# Recognizing Immunity Protein 50 with a Nanobody

The site on Immunity protein 50 from Actinomycetes mixes aromatic rings, charged side chains and exposed backbone. A binder must cover the nonpolar surfaces while finding partners for the polar groups it takes away from water. The structures here are predicted, and every binding outcome is computed from them rather than measured.

Target sequence: MKFVKVEWNPAAGGFWLDPRGYVAELPKLVDDLPKGAGAFATDPGHYDFGSPRCVKDLELVGASLAGDGDAGFEVRFGANEWKHDSGLVIRYAQVSDLRLAAPGASINDLGPVLLDEILPAKHGCRHEIVFIGGTLAISCADFDARWEWDGGPGGADFE

Starting nanobody: QVQLQESGGGLVQAGGSLRLSCAASGHTYSISISGWFRQAPGKEREFVGAIGWVRGKTSYADSVKDRFTISRDNAKNTVYLEMNNLKPEDTAVYYCAASNVLLSNPSLESHYDYWGQGTQVTVSS

This is the structural model for those sequences.
């Protein structure tokens, strides 16, 4: 990460989590971000640890490649019942690089999200997500992030 | 870096009530969950209850359910443990704990990074 701080503090026995450097830079970055990435990064709740719209503490529950010729990639996060109202689905378009650094072979070994960072990059953006147990980094043209509704996808009436 | 300080412990007769406070200072904006634990003489430390800082969701050990209530005051960065209908078996040192990360099981001591020094509660029969 360039501006977001995620550091293990062995003296305190905990993580130092500080997005403030990134939040300060974000006004300079936003014009160079793709539309979906920019909207997600600038959401007022995104770096507010007291907001249910903050990615901190989400757990990755699935990831999948999208259909042919699209170079799409989807990640699905489950709500943390202690914080979030819903899960989060992110769909990345035209993925040019995807890196997962984790000690285990399973997404279950990643644990909760600590923080993320979204930077302009050649042909779009780079989204870096740091978990307790690893890092996921995606370079793409743009992405769309959607929080799932309380009622779930299968049962909503037309009201 | 978070510091936690418990207060409000003391001597109370069985059937009485007591309110503990846990004041957090330092890098408190990153706290996601607080827990209360207790340790009676000669026993291992055990979970009492937990509260989430975002939604105020609570969880309690069965032994204290319906007698103890955890609440928070975000403006003061303080978590409370209200203990009612106290019994001699509630006699223990009570510890406040906190974590910057929400792991799935709030009852596990290993899921909390920051701990207070404890406050003594003694319930006389």
């Amino acid at each position: 990460m360039k501006f977001v701080k995620v550091e293990w503090n062995p003296a305190a026995g905990g993580f130092w989590l500080d997005p403030r450097g990134y939040v300060a830079e974000l006004p300079k970055l936003v014009d160079d971000l793709p539309k979906g990435a920019g909207a997600f990064a600038t959401d007022p709740g995104h770096y507010d640890f007291g907001s249910p719209r903050c990615v901190k503490d989400l757990e990755l529950v699935g990831a999948s490649l999208a259909g042919d010729g699209d170079a799409g990639f989807e990640v699905r996060f489950g709500a943390n019942e202690w914080k979030h109202d819903s899960g989060l689905v992110i769909r990345y378009a035209q993925v040019s690089d995807l890196r997962l650094a984790a000690p285990g072979a399973s997404i279950n070994d990643l644990g909760p999200v600590l923080l993320d960072e979204i930077l302009p990059a050649k042909h779009g953006c780079r989204h870096e997500i740091v978990f307790i147990g690893g890092t996921l980094a995606i370079s793409c043209a743009d992405f769309d992030a959607r929080w799932e509704w309380d009622g779930g996808p299968g049962g909503a009436d037309f009201e | 870096q978070v510091q936690l300080q418990e207060s409000g412990g003391g001597l109370v007769q069985a059937g009485g009530s007591l309110r503990l406070s846990c004041a957090a200072s330092g890098h408190t904006y990153s706290i996601s969950i607080s827990g209360w634990f207790r340790q009676a003489p000669g026993k291992e430390r055990e979970f009492v209850g937990a509260i989430g800082w975002v939604r105020g969701k609570t969880s309690y050990a069965d032994s204290v359910k319906d007698r103890f209530t955890i609440s928070r005051d975000n403006a003061k960065n303080t978590v409370y443990l209200e203990m009612n209908n106290l019994k001699p078996e509630d006699t223990a040192v009570y510890y406040c704990a906190a974590s910057n990360v929400l792991l799935s099981n709030p009852s596990l001591e290993s899921h909390y990074d920051y701990w207070g020094q404890g406050t003594q509660v003694t319930v006389s029969s």

Numbering is sequential along each chain and follows no antibody convention. Initially, the nanobody's CDR1 loop meets target Trp16 and Phe49, CDR2 lies along target Glu81 to His84, and all three binding loops touch target Trp82. Each design is made from the best design so far.

## Around the target's Trp82 loop

The R55K/S104G variant is predicted to engage the target more strongly. In CDR2, Lys55 keeps arginine's packing against target Trp82 and Lys83 and its hydrogen bond to the His84 backbone, but trades a bond to the Glu81 backbone for a salt bridge with Asp85. In CDR3, Gly104 grazes target Trp82, where serine had no steady contact. Either replacement could be responsible, and both are carried forward.

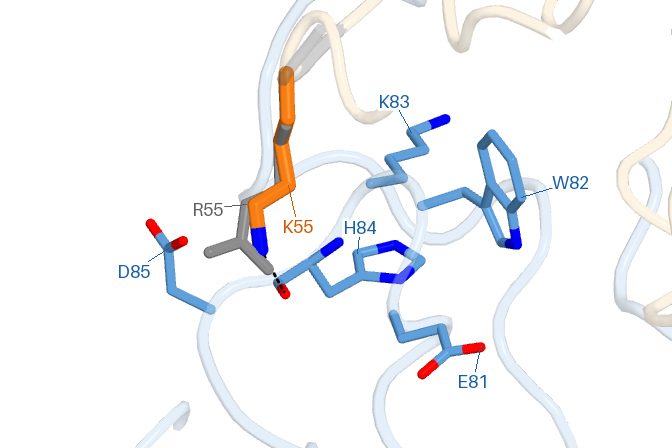
R55K beside target Glu81 to Asp85, with the old side chain gray, the new one orange and target residues blue. Here and below, any dashes link polar atoms that lie close in one sampled model; the discussion ignores those that don't recur across predictions.

The modelled effect of S30G/K57F is to weaken binding greatly. Binder Gly30 gives up serine's packing against target Phe49, and neighboring Tyr29 loses target Arg20. Binder Phe57 still meets target Glu81 and Trp82, but lacks a charge to complement the glutamate. Either loss may matter, and the pair is dropped.

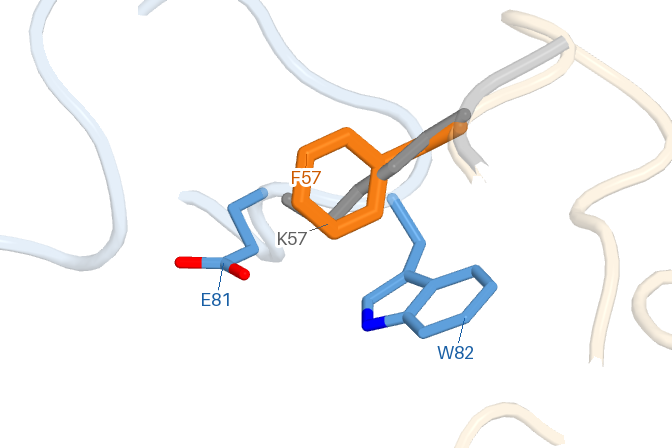
K57F beside target Glu81 and Trp82.

Taken as a pair, A50T/G52Y appears to disfavor predicted binding strongly. In CDR2, Ala50 rests against target Trp82 and Gly52 just reaches it. Larger side chains may crowd the ring, but this design cannot be placed reliably on the target, so its contacts are unknown. Both small residues stay.

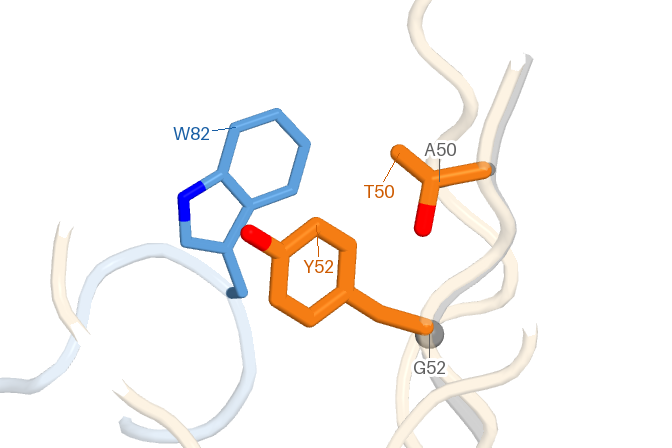
A50T/G52Y beside target Trp82.

## CDR3 and the neighboring contacts

Predicted engagement intensifies with I51L/D113N. Binder Leu51, like isoleucine, only brushes target Trp82. Binder Asn113 skims target Ala12 to Gly14, where aspartate packed against Gly14, and binder Ser32 loses its hydrogen bond to target Asp57. These contacts do not explain the gain, but this becomes the best design so far.

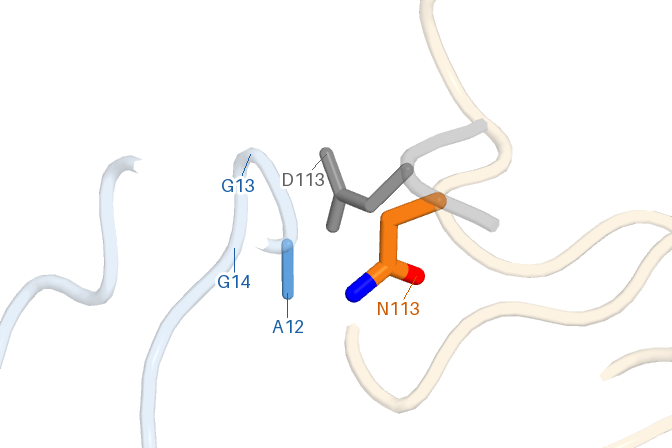
D113N beside target Ala12, Gly13 and Gly14.

L102F/N113S is expected to weaken binding. Binder Phe102 retains leucine's packing against target Asp57, Asn80, Trp82 and Lys83, but loses the hydrogen bond from its backbone to Asn80, perhaps because the ring shifts the loop. Binder Ser113 gains a bond to the target's Gly13 backbone. Their effects cannot be separated, and neither is kept.

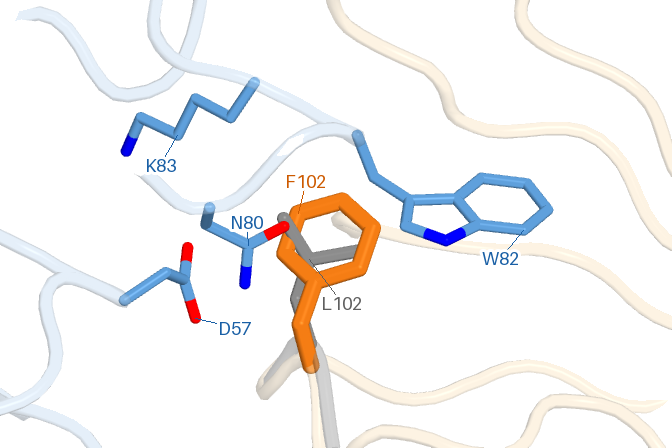
L102F among target Asp57, Asn80, Trp82 and Lys83.

In the prediction, K55R/P106V appears to be binding-neutral. Binder Arg55 exchanges the salt bridge with target Asp85 for a bond to the Glu81 backbone and packing against His84. Binder Val106 covers target Trp82 as proline did. Comparable contacts may explain the tie, and Lys55 and Pro106 remain.

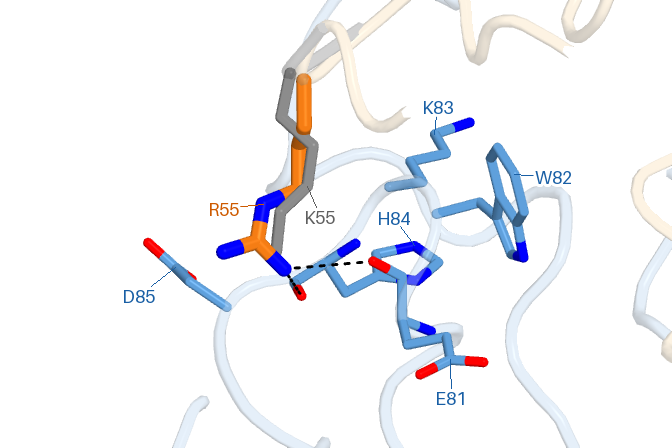
K55R beside target Glu81 to Asp85.

The H27W/G52L variant's computed engagement fades sharply. Binder His27 had lain against target Trp16, and binder Gly52 near target Trp82; now no dependable bound arrangement emerges, and the design is set aside. Enlarging Gly52 again accompanies a severe loss, suggesting limited room, although the bulky Trp27 may contribute.

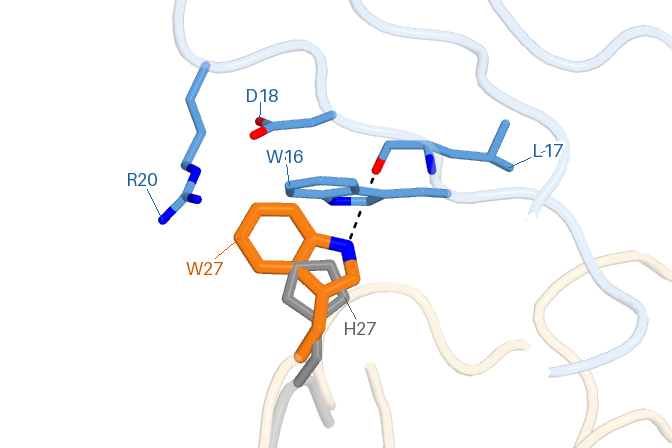
H27W near target Trp16, Leu17, Asp18 and Arg20.

L103Y leaves predicted binding about as it is. In CDR3, leucine touches target Pro112 and Ile132, whereas tyrosine touches only Ile132. This nonpolar patch seems to accept either an aliphatic or an aromatic partner here. Leu103 stays.

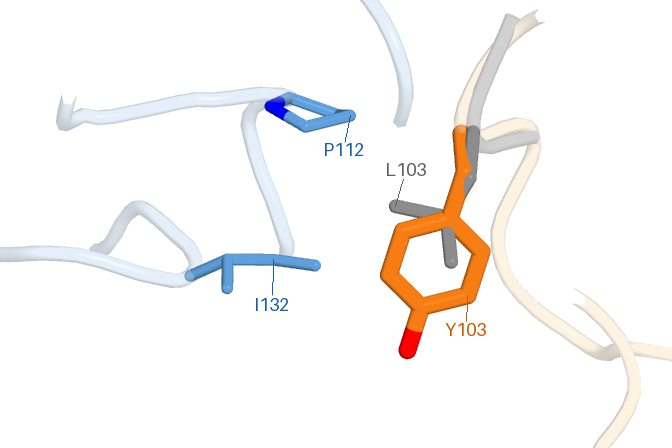
L103Y beside target Pro112 and Ile132.

## Between target Phe49 and Lys83

Taken on its own, S32Q appears to favor binding in the model. In CDR1, serine's hydrogen bond to target Lys56 gives way to glutamine's bonds with the Phe49 backbone and Lys83. The longer side chain, whose amide both donates and accepts hydrogen bonds, plausibly helps by bridging separate target loops. Gln32 joins the best design so far.

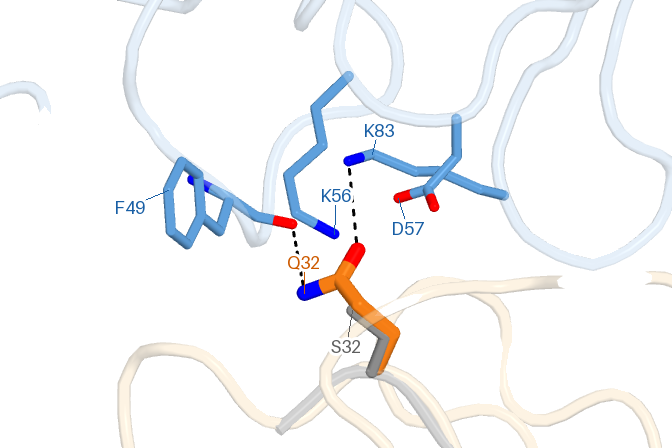
S32Q among target Phe49, Lys56, Asp57 and Lys83.

With K55R, predicted engagement remains steady. Binder Arg55 loses the salt bridge to target Asp85 and the bond to the Glu81 backbone, but packs along Trp82 to His84 and still bonds to the His84 backbone. The salt bridge therefore seems dispensable, which cautions against crediting it for the earlier R55K/S104G gain. Lys55 is retained.

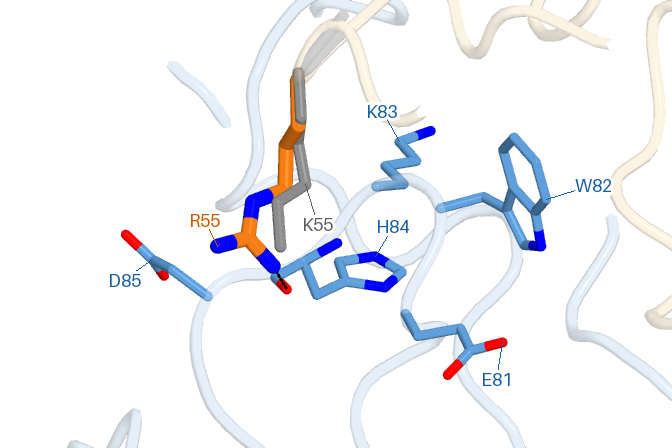
K55R alongside target Glu81, Trp82, Lys83, His84 and Asp85.

The computed effect of Q32S/N105D is weaker binding. Binder Ser32 returns to target Lys56, giving up the bridge between Phe49 and Lys83. Binder position 105 has no lasting target contact as either residue. The lost bridge is the likelier cause, given the result for S32Q alone, and the pair is discarded.

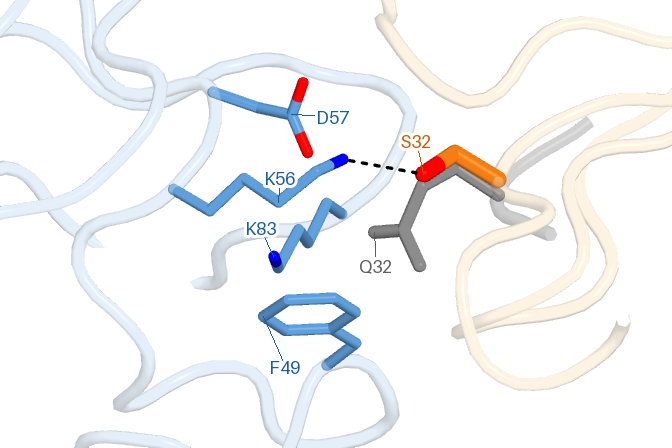
Q32S among target Phe49, Lys56, Asp57 and Lys83.

As a pair, I33Y/P106M is predicted to disfavor binding heavily. Binder Met106 preserves contact with target Trp82, but binder Tyr33 leaves that ring to pack and hydrogen-bond with target Asp57. Meanwhile, binder Leu102 loses its Asp57 packing and its backbone bond to target Asn80, and binder Gln32 loses target Phe49. Tyrosine may be displacing its neighbors to make its new bond. Neither replacement is kept.

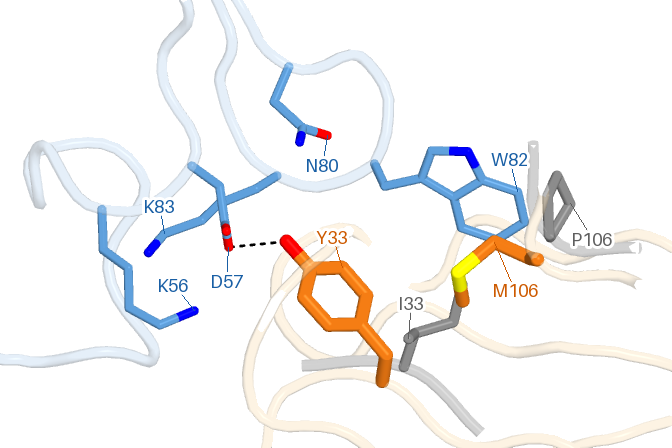
I33Y/P106M near target Asp57, Asn80 and Trp82.

The Y29K variant's modelled engagement holds steady. In CDR1, tyrosine lies against target Phe49, while lysine scarcely reaches it. This aromatic contact thus seems unnecessary, though Tyr29 stays in the best design so far.

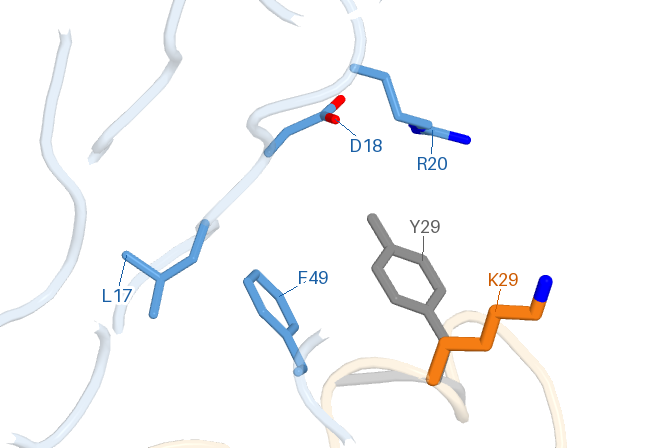
Y29K near target Leu17, Asp18, Arg20 and Phe49.

Y29T/Q32P is expected to weaken binding greatly. Binder Thr29 only grazes target Phe49, much as the tolerated lysine did. Binder Pro32 sits loosely by target Lys56 and Asp57, without glutamine's hydrogen bonds. Suspicion falls mainly on proline, which also constrains the backbone, but its effect is not isolated. Both are dropped.

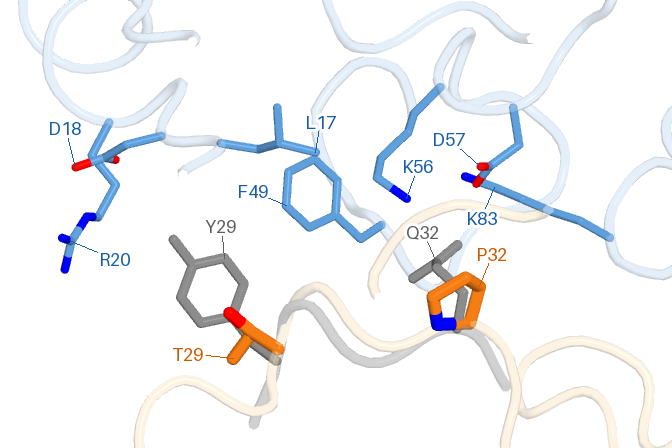
Y29T/Q32P near target Phe49, Lys56, Asp57 and Lys83.

## The aliphatic contacts of CDR3 and CDR2

Taken together, H27Y/V101H appears to disfavor computed binding. Binder Tyr27 keeps target Trp16 and adds a bond to the Leu17 backbone. Binder Val101 had nestled against target Pro112, Leu114 and Ile132, whereas histidine meets Phe15 and Ile132. A polar ring may suit that hydrophobic patch less well, and the pair is not adopted.

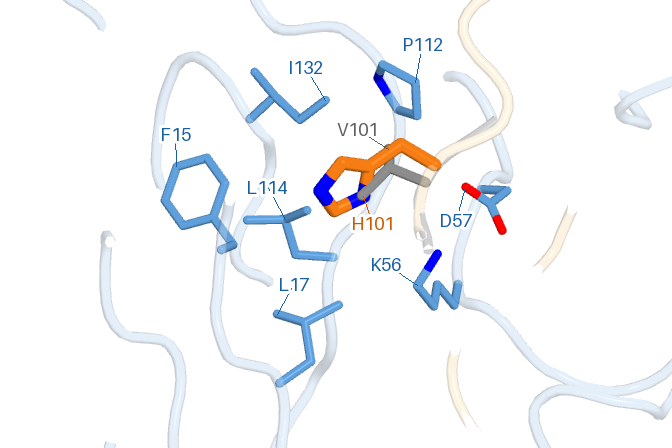
V101H near target Phe15, Pro112, Leu114 and Ile132.

Predicted engagement falls steeply with K57I/L102R. Binder Ile57 keeps target Trp82 but loses Glu81. Binder Arg102 abandons leucine's packing and its backbone bonds to target Asp57 and Asn80, touching Ile132 instead. Binder Leu103 moves from target Pro112 to Asp57 and Asn80, while binder Val101 picks up target Phe15. CDR3 seems to rearrange, perhaps to avoid burying a charge, and the design is rejected.

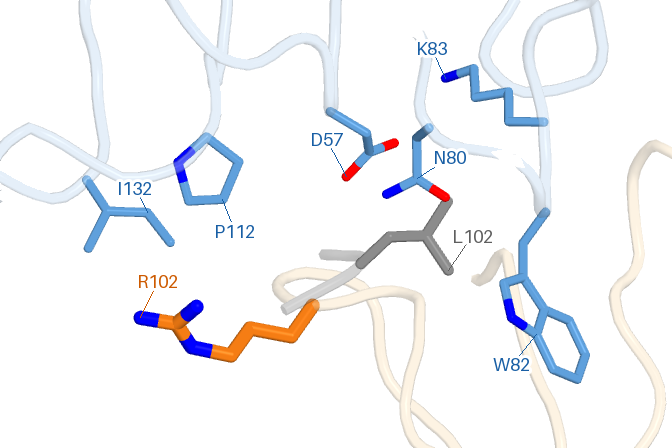
L102R with target Asp57, Asn80, Trp82, Pro112 and Ile132.

The modelled effect of V54D/L103M is much weaker binding. Binder Val54 had rested against target Gly50 and Lys83, and binder Leu103 against target Pro112. Removing water from an aspartate in valine's place could be costly, but the new complex is too uncertain to show which replacement is responsible. Neither is carried forward.

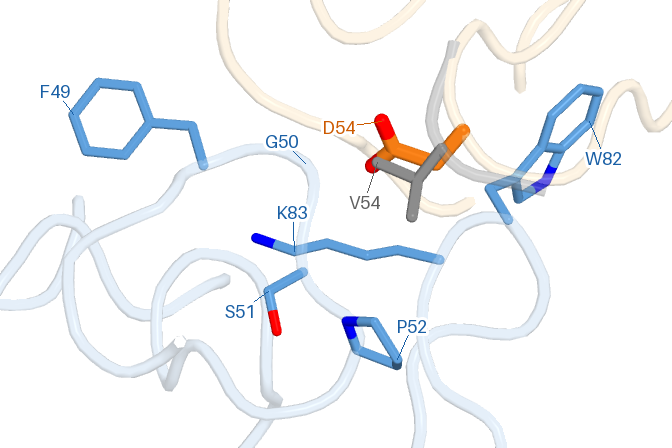
V54D near target Phe49 to Pro52, Trp82 and Lys83.

## The interface as a whole

The best design overall carries S32Q/I51L/R55K/S104G/D113N. It is predicted to bind far better than the starting nanobody, with a confidently modelled interface.

Final sequence: QVQLQESGGGLVQAGGSLRLSCAASGHTYSIQISGWFRQAPGKEREFVGALGWVKGKTSYADSVKDRFTISRDNAKNTVYLEMNNLKPEDTAVYYCAASNVLLGNPSLESHYNYWGQGTQVTVSS

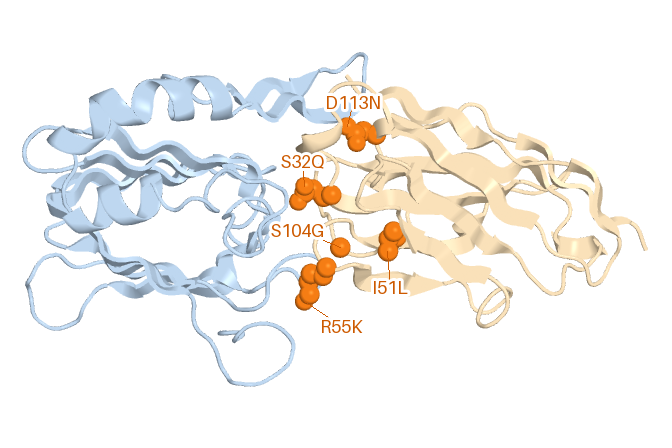
The final complex, with the target pale blue, the binder pale orange and side chains that differ from the start as orange spheres.

The predictions favor a binder that surrounds target Trp82 with compact nonpolar residues, including Ile33, Ala50 and Leu102, and keeps glycine at position 52. They favor leucine at binder position 102 with its backbone bonded to target Asp57 and Asn80, and glutamine at 32 bridging target Phe49 and Lys83, the only gain traced to a single replacement. The preferred design also keeps binder Val101 on the hydrophobic patch around target Pro112, binder Val54 against target Gly50, and binder Lys57 beside target Glu81.

There is latitude at binder positions 55 (lysine or arginine), 103 (leucine or tyrosine) and 29 (tyrosine or lysine). On the less certain evidence of paired replacements, the predictions argue against bulk at 33, 50 and 52, glycine at 30, proline at 32, histidine at 101, an aromatic ring at 102, charge at 54 or 102, and nonpolar side chains at 57.